The target is a protein annotated as "Enzymatic polyprotein endonuclease reverse", or possibly one domain of it.

Target sequence: MTAPVLKYPDFNEEFKVNTDASDYAIGAVLSQKPVGNNRPIAYASRVLSRAEQNYKTTEKELLAIVWAVKHFRPYVYGTKFKIISDHKPLIWLFNVNDPGSRLIRWRLKLEEYDYEIIHKAG

Starting antibody Fv: VH: EVQLVESGGNLVQPGGSLRLSCEVSGFTDDNDILSWVRQAPGQGLEWLSIIADESLTKYAESVKDRFTISRPDSKNTLYLQMNSLRAEDTGTYFCARPDVESDYGIDVWGQGTTVTVSS VL: DIQMTQSPSSLSASVGDRVTITCQASQDVGSNLNWYQQKPGKAPKLLIYGASNLHTGVSSKFSGSGSGTHFTLTISSLQPEDIATYYCQQIKHDPLSFGGGTKVEIK

Predicted starting complex, target first:
Amino acid sequence: MTAPVLKYPDFNEEFKVNTDASDYAIGAVLSQKPVGNNRPIAYASRVLSRAEQNYKTTEKELLAIVWAVKHFRPYVYGTKFKIISDHKPLIWLFNVNDPGSRLIRWRLKLEEYDYEIIHKAG
Amino acid sequence: EVQLVESGGNLVQPGGSLRLSCEVSGFTDDNDILSWVRQAPGQGLEWLSIIADESLTKYAESVKDRFTISRPDSKNTLYLQMNSLRAEDTGTYFCARPDVESDYGIDVWGQGTTVTVSS
Amino acid sequence: DIQMTQSPSSLSASVGDRVTITCQASQDVGSNLNWYQQKPGKAPKLLIYGASNLHTGVSSKFSGSGSGTHFTLTISSLQPEDIATYYCQQIKHDPLSFGGGTKVEIK
Repeated sequence: MTAPVLKYPDFNEEFKVNTDASDYAIGAVLSQKPVGNNRPIAYASRVLSRAEQNYKTTEKELLAIVWAVKHFRPYVYGTKFKIISDHKPLIWLFNVNDPGSRLIRWRLKLEEYDYEIIHKAG
Repeated sequence: EVQLVESGGNLVQPGGSLRLSCEVSGFTDDNDILSWVRQAPGQGLEWLSIIADESLTKYAESVKDRFTISRPDSKNTLYLQMNSLRAEDTGTYFCARPDVESDYGIDVWGQGTTVTVSS
Repeated sequence: DIQMTQSPSSLSASVGDRVTITCQASQDVGSNLNWYQQKPGKAPKLLIYGASNLHTGVSSKFSGSGSGTHFTLTISSLQPEDIATYYCQQIKHDPLSFGGGTKVEIK
């Protein structure tokens, strides 16, 4: 099985972090887009705690991002990278200020990174 | 295609309460952002509220303490609970879907439901 | 709250005329401005998003321009079906305010 084989990172190419959340777990893929091929570098996932399983969908999706960026810190810290989500409310959250909510405090944990959040159209 | 259908508009006395409903059909993406916009008779559009889920809601200052937007999990229904109604709340209330790919431009509107607040 | 001022509040023009409507924001909204058309008795229709992008299915007679605090909507050749009220909306700052509208009529 050669298709799912992970690749060595090329630190001259921009990293991407795709995240996903379900009722039970969160996951992420660190990758790069080489010419003609997707280039997966690392996969990560974890089971949500009982408290986290009760979070609303937007909260779980943002948790996935915060967790993934911290998990992939050795690759993405100090360089520009993209975060890709199909969860439309996250794009709005990053454009609108709402001081004091849990979502805003989680977003603040990303401030030390140089990222661009992108909505993946279906 | 996505359709939004409002209901629950009625005649109500000042100080009263009313709950508007918006049924969402034809769409397959349950993480859409939804919104309420109203229009007083002969007047312009007024944005009222927006919701993704219960953790992410916003309100216009004019309605913040009186109106509650909600969207129950696993339902295709958006609600607007309106309390302490005033004459200036009279108007047509539209259910709306802002599209993130069109810079939150509202690409789907309902036909509106009419609320009249008078004695 | 950010103020969105549309000018003129109403206008009359002849069929075939080029019509320009302006929208002024009291604060910088970048390119975060949308335009809508509302015909009498109908729900609004999205025309332009992000100041200048034509929404799918909208006639290219409509165009938008501007950034920051000054924006324009242009109808290149006014026709009877363009009789409507036009609204701008900014989406940068809470509340997501609409302008007061510009009513367009045929002479």

The site centres on the target's helical residues Lys88, Pro89, Ile91 and Trp92, with Lys56, Thr58, Asp98 and His119 around them. Binder residues are marked VH or VL, and unmarked residues are the target's. Numbering is sequential along each chain. All structures and effects on binding here are a model's estimates, presumably sensible but not measured.

## VH Lys58Tyr

How does binding shift, if at all, with VH Lys58Tyr?

Result: It is predicted to shift upward, making this the running best. The lysine lies against Trp92 and forms a salt bridge with Asp98. Tyrosine gives up the bridge but keeps the Trp92 contact, suggesting that a ring beside this tryptophan is worth more than the charge pair.

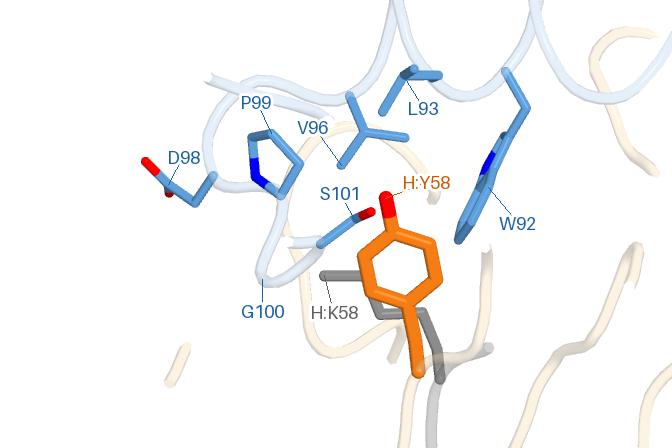
VH Lys58Tyr near Trp92 and Asp98, with the old side chain gray, the new one orange and target residues blue. Throughout, dashed lines are the polar contacts of just the one model drawn; the text counts only contacts that most of the models share.

## VH Tyr104Asp and VL Asn32Arg/Ile91Val

Is this binder improved by VH Tyr104Asp with VL Asn32Arg/Ile91Val?

Result: It appears so in the prediction, and all three carry forward. VH Asp104 still meets Trp92 but loses the tyrosine's hydrogen bond to that residue's backbone and its contact with Ile91. VL Arg32 reaches Asn95, where the shorter asparagine has no lasting contact, and VL Val91 grazes Asn95 and Val96. A wider hold on this loop may explain the gain, though no mutation is isolated.

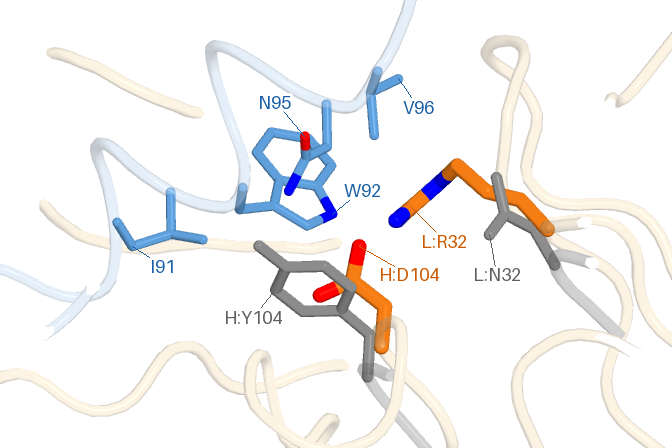
VH Tyr104Asp and VL Asn32Arg beside target Ile91, Trp92, Asn95 and Val96.

## VL Lys92Arg

Is the VL Lys92Arg variant a stronger or weaker binder than the running best?

Result: Neither; it is computed to be about on par and is not kept. Both residues bond backbone to backbone with Asn97. Arginine adds hydrogen bonds to Asn97 and the Asn95 backbone, which may merely replace bonds to water.

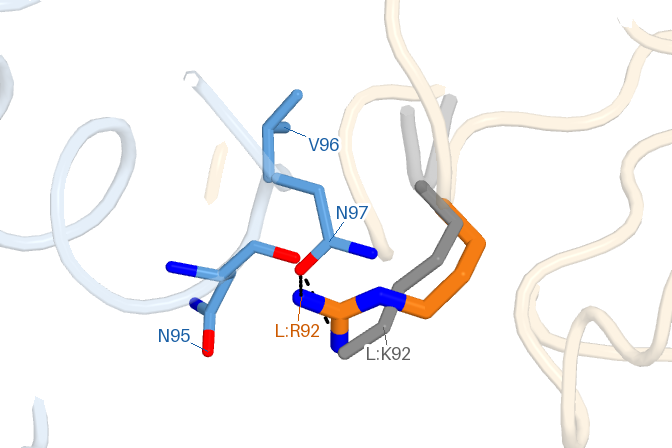
VL Lys92Arg beside Asn95, Val96 and Asn97.

## VH Phe27Asp/Asp53Leu

Is VH Phe27Asp/Asp53Leu likely to be harmful to binding?

Result: Yes, it is predicted to be very harmful and is discarded. The variant has no reliable placement on the target. Leucine cannot reproduce the side-chain hydrogen bonds from VH Asp53 to Thr58. VH Phe27 makes no steady target contact but may support its own loop, so either mutation could be responsible.

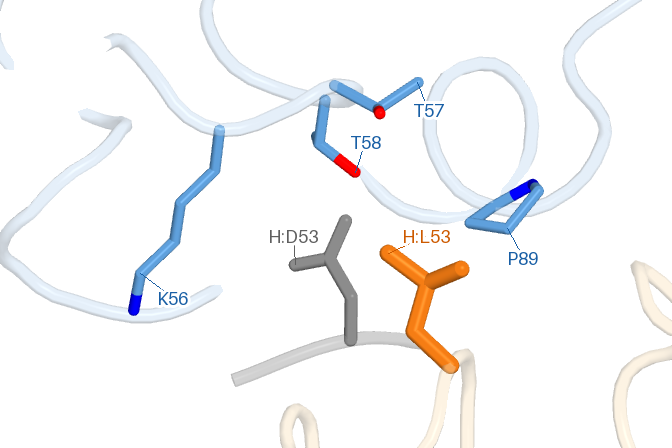
VH Asp53Leu near Lys56, Thr58 and Pro89.

## VH Ala52Ile/Leu56Val/Tyr58Val

Would VH Ala52Ile/Leu56Val/Tyr58Val hurt the binder's grip on the target?

Result: Yes, modelled binding weakens greatly, so the running best stands. VH Ile52 adds Trp92 and Leu93 to alanine's Pro89 contact. However, VH Val56 only brushes Leu93 and Leu103, whereas leucine rests against Pro89, Trp92 and Leu103. VH Val58 still meets Trp92, but without a ring. Crowding by the isoleucine or poorer coverage by the valines could explain the loss.

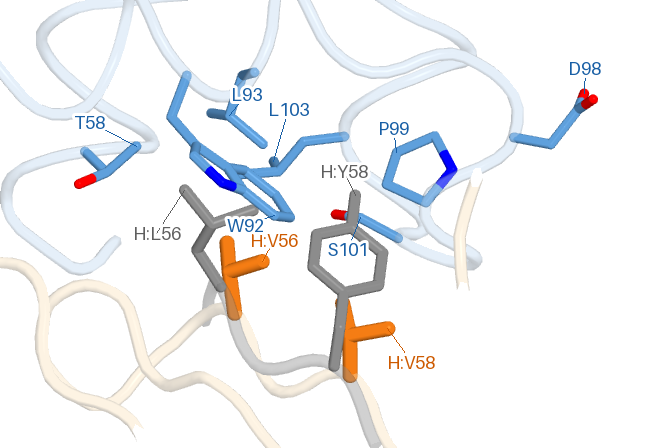
VH Leu56Val/Tyr58Val near Trp92, Leu93 and Leu103.

## VL Asp94Ile

Can you tell me how binding shifts, if at all, with VL Asp94Ile?

Result: Predicted binding shifts upward, and the mutation is kept. The aspartate's backbone hydrogen bond with Asn97 gives way to isoleucine packing against Trp92, Val96 and Asp98. A nonpolar side chain probably suits the tryptophan and valine, and removing a negative charge near Asp98 may help. The gain comes despite VH Glu54 losing its salt bridge to Lys56.

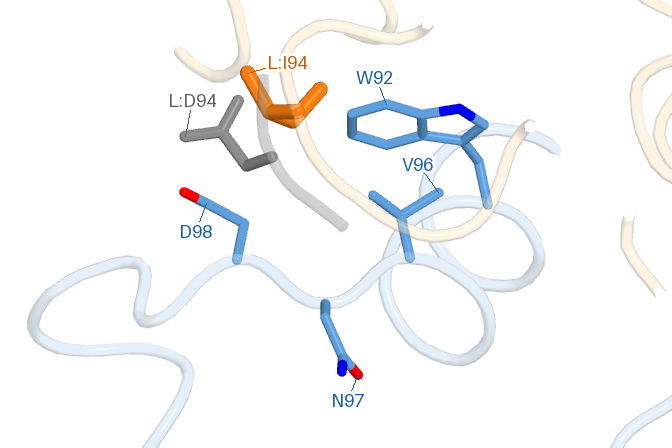
VL Asp94Ile among Trp92, Val96, Asn97 and Asp98.

## VH Asn31Val/Asp104Leu

Does VH Asn31Val/Asp104Leu improve this binder?

Result: It appears not; predicted binding worsens sharply, and the pair is dropped. In the running best, VH Asn31 sits against His87 and Pro89, while VH Asp104 skims Trp92 and Val96. Both become hydrophobic, but the resulting complex is too uncertain for its contacts to explain the decline.

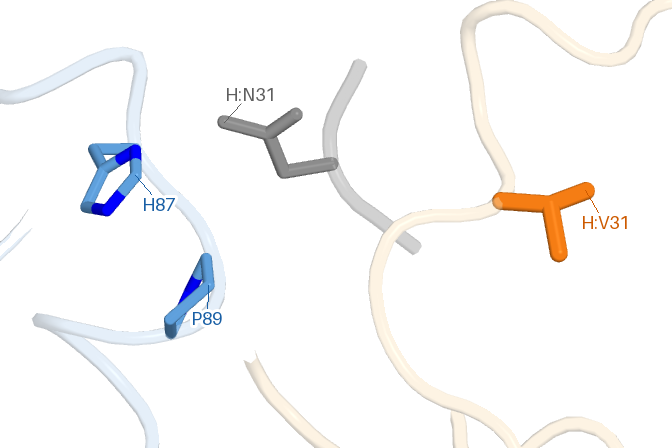
VH Asn31Val near His87 and Pro89, with the variant laid onto the earlier design's pose.

## VH Asp104Trp and VL Arg32Ala

Does VH Asp104Trp with VL Arg32Ala make a stronger or weaker binder than the running best?

Result: Neither; expected binding is about level, and the pair is not adopted. VH Trp104 lies against Ile91 and Trp92 and hydrogen-bonds to Asn95, while VL Ala32 loses arginine's packing and hydrogen bond there. The gain and loss may cancel.

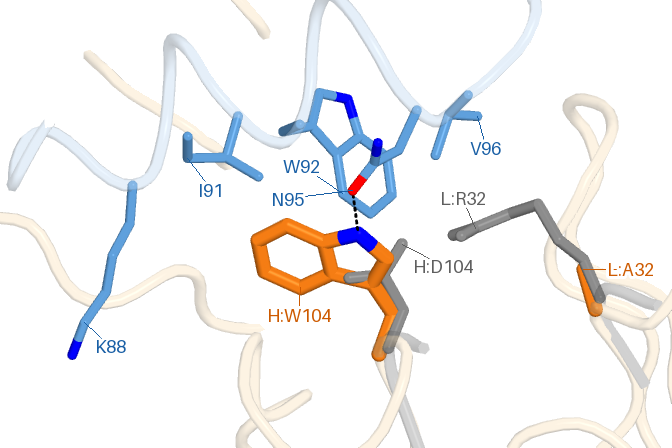
VH Asp104Trp and VL Arg32Ala beside target Ile91, Trp92 and Asn95.

## VH Asn31Gly/Gly105Ala

Is VH Asn31Gly/Gly105Ala likely to harm binding?

Result: No, it is predicted to be neutral, and the running best stays. VH Gly31 trades asparagine's packing against His87 and Pro89 for glancing contact with Lys88 and Pro89. VH position 105 has no lasting target contact either way. The asparagine's contacts therefore seem dispensable here.

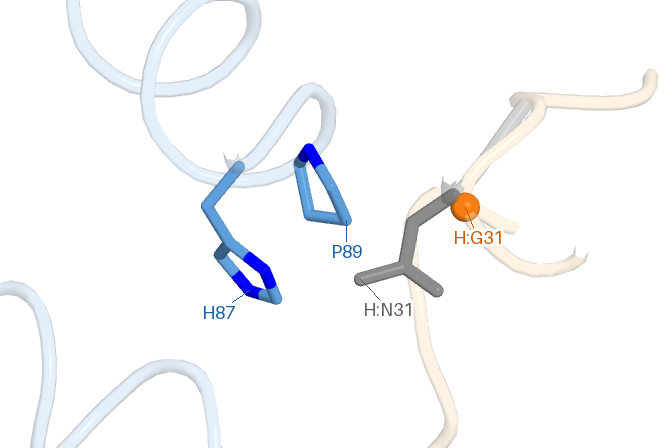
VH Asn31Gly beside His87 and Pro89.

## VH Asn31Gln/Ala52Lys and VL Lys92Glu

Would VH Asn31Gln/Ala52Lys with VL Lys92Glu loosen the binder's grip?

Result: Yes, computed binding falls steeply, and the variant is set aside. No dependable pose emerges. VH Ala52 sits against Pro89 and Trp92, where a long, charged lysine plausibly fits badly. The larger VH Gln31 near His87, or the reversed charge of VL Glu92 near Asn97, could also contribute.

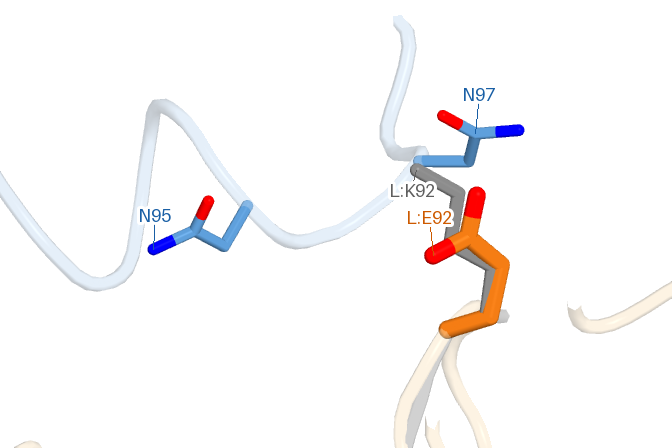
VL Lys92Glu near Asn95 and Asn97, with the variant superimposed on the earlier design's pose.

## VH Ser55Asn

Which way does binding shift, if at all, with VH Ser55Asn?

Result: It is not predicted to shift, so serine stays. Serine rests against Lys56, whereas asparagine only grazes Lys56, Glu59 and Arg102. VH Glu54 regains its salt bridge to Lys56 and VH Asn31 loses contact with Pro89, with no evident net effect.

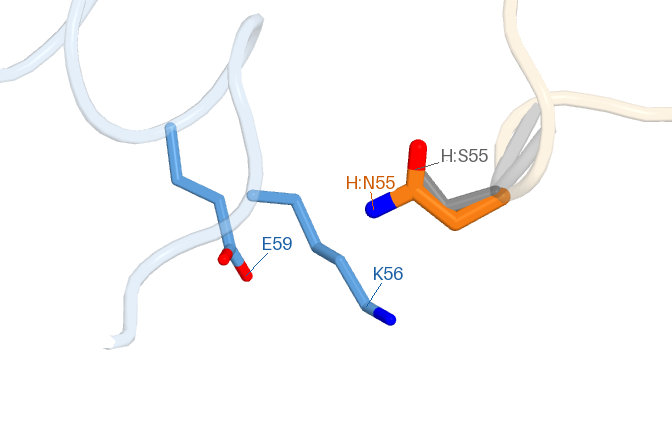
VH Ser55Asn beside Lys56 and Glu59.

## VH Asp30Lys/Thr57Ile and VL Lys92Arg

Is this binder improved by VH Asp30Lys/Thr57Ile with VL Lys92Arg?

Result: It appears not; predicted binding hardly changes, and nothing carries forward. Neither VH position steadily engages the target before or after. VL Arg92 again adds hydrogen bonds to Asn97 and the Asn95 backbone, again without apparent benefit.

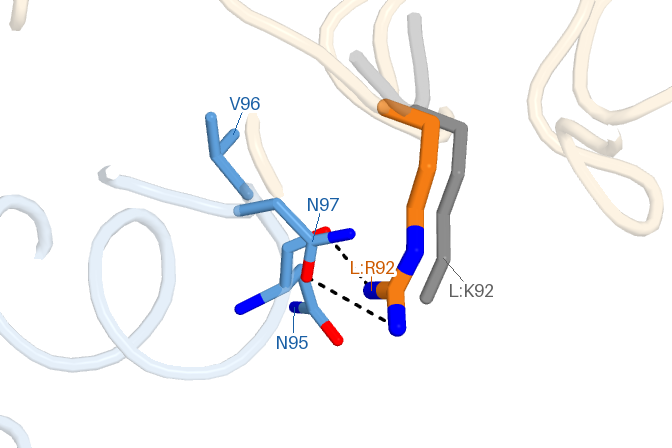
VL Lys92Arg alongside Asn95, Val96 and Asn97.

## VH Val100Ile

Is the VH Val100Ile variant stronger or weaker than the running best?

Result: Neither; it is modelled as about equal, and valine remains. Isoleucine keeps the contacts with Lys88, Ile91 and His119 but loses the one with Trp92. Valine seems large enough for this spot.

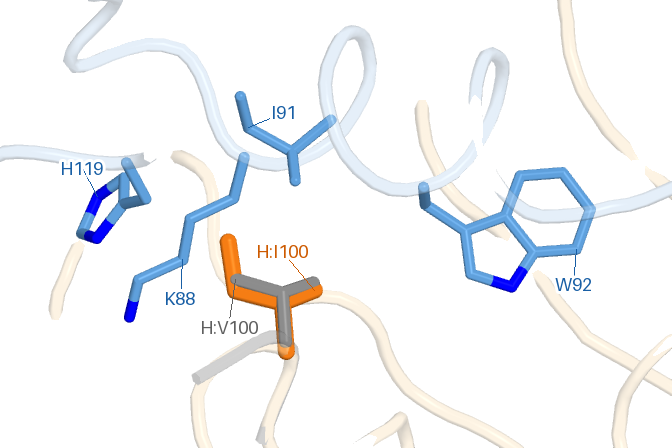
VH Val100Ile among target Lys88, Ile91, Trp92 and His119.

## VH Leu56Met/Tyr58His

Is VH Leu56Met/Tyr58His likely to be harmful to binding?

Result: No, the prediction is neutral, and the running best is unchanged. VH Leu56 now contacts only Leu103, while flexible methionine also reaches Thr58, Trp92 and Leu93. VH His58 preserves the Trp92 contact and adds a hydrogen bond to Asp98, consistent with one ring standing in for another.

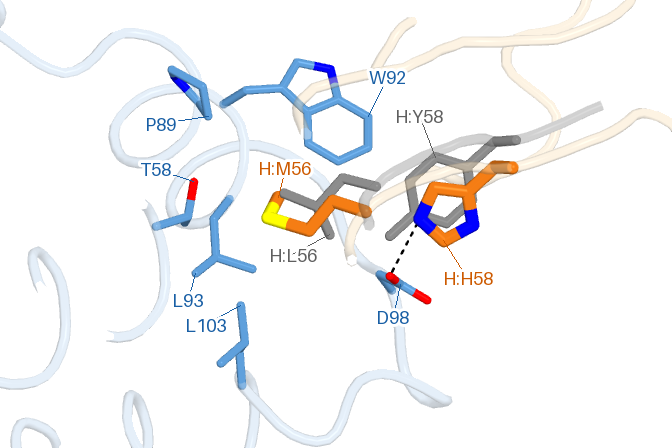
VH Leu56Met/Tyr58His near Thr58, Trp92, Leu93, Asp98 and Leu103.

## VH Leu34Tyr/Glu101Asp

Would VH Leu34Tyr/Glu101Asp hurt the binder's grip on the target?

Result: No, it is expected to improve it, and both mutations are kept. The shorter VH Asp101 retains glutamate's hydrogen bond to His119 and also packs against it. VH position 34 has no steady target contact, although tyrosine might adjust the loop from within. Their contributions cannot be separated.

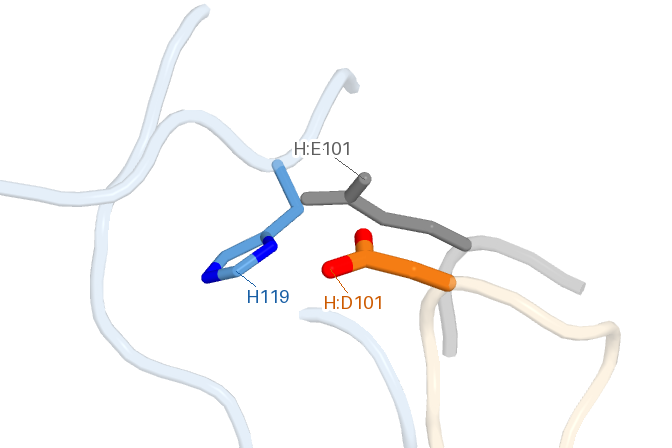
VH Glu101Asp beside His119.

## The overall best

The best design combines VH Leu34Tyr/Lys58Tyr/Glu101Asp/Tyr104Asp with VL Asn32Arg/Ile91Val/Asp94Ile. It is predicted to bind far better than the start, with a confidently modelled interface.

Final sequence: VH: EVQLVESGGNLVQPGGSLRLSCEVSGFTDDNDIYSWVRQAPGQGLEWLSIIADESLTYYAESVKDRFTISRPDSKNTLYLQMNSLRAEDTGTYFCARPDVDSDDGIDVWGQGTTVTVSS VL: DIQMTQSPSSLSASVGDRVTITCQASQDVGSRLNWYQQKPGKAPKLLIYGASNLHTGVSSKFSGSGSGTHFTLTISSLQPEDIATYYCQQVKHIPLSFGGGTKVEIK

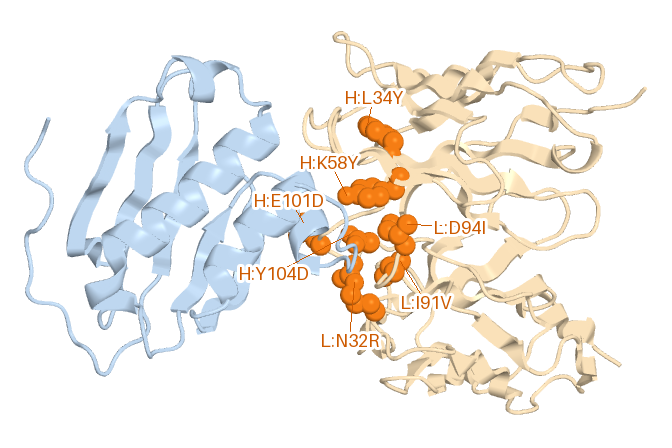
The final complex, with the target pale blue, the binder pale orange and side chains that differ from the start as orange spheres.

## What the target wants

The predictions favor nonpolar side chains around the target's Trp92: VH Ile33, Ile50, Ala52 and Val100, a ring at VH position 58, and VL Ile94, which also covers Val96. The last two have the clearest support, since each brings a gain as a single mutation.

Polar partners surround this core. VH Asp29 and Asp32 pair with Lys88, VH Asp53 hydrogen-bonds to Thr58, VH Asp101 to His119, and VL Arg32 to the Asn95 backbone, though none is tested alone.

Extra hydrogen bonds at VL position 92 and extra bulk at VH position 100 bring no predicted gain. The predictions disfavor combinations that enlarge VH Ala52, or that put hydrophobic residues at VH position 53 or at VH positions 31 and 104 together, although the blame within each combination remains uncertain.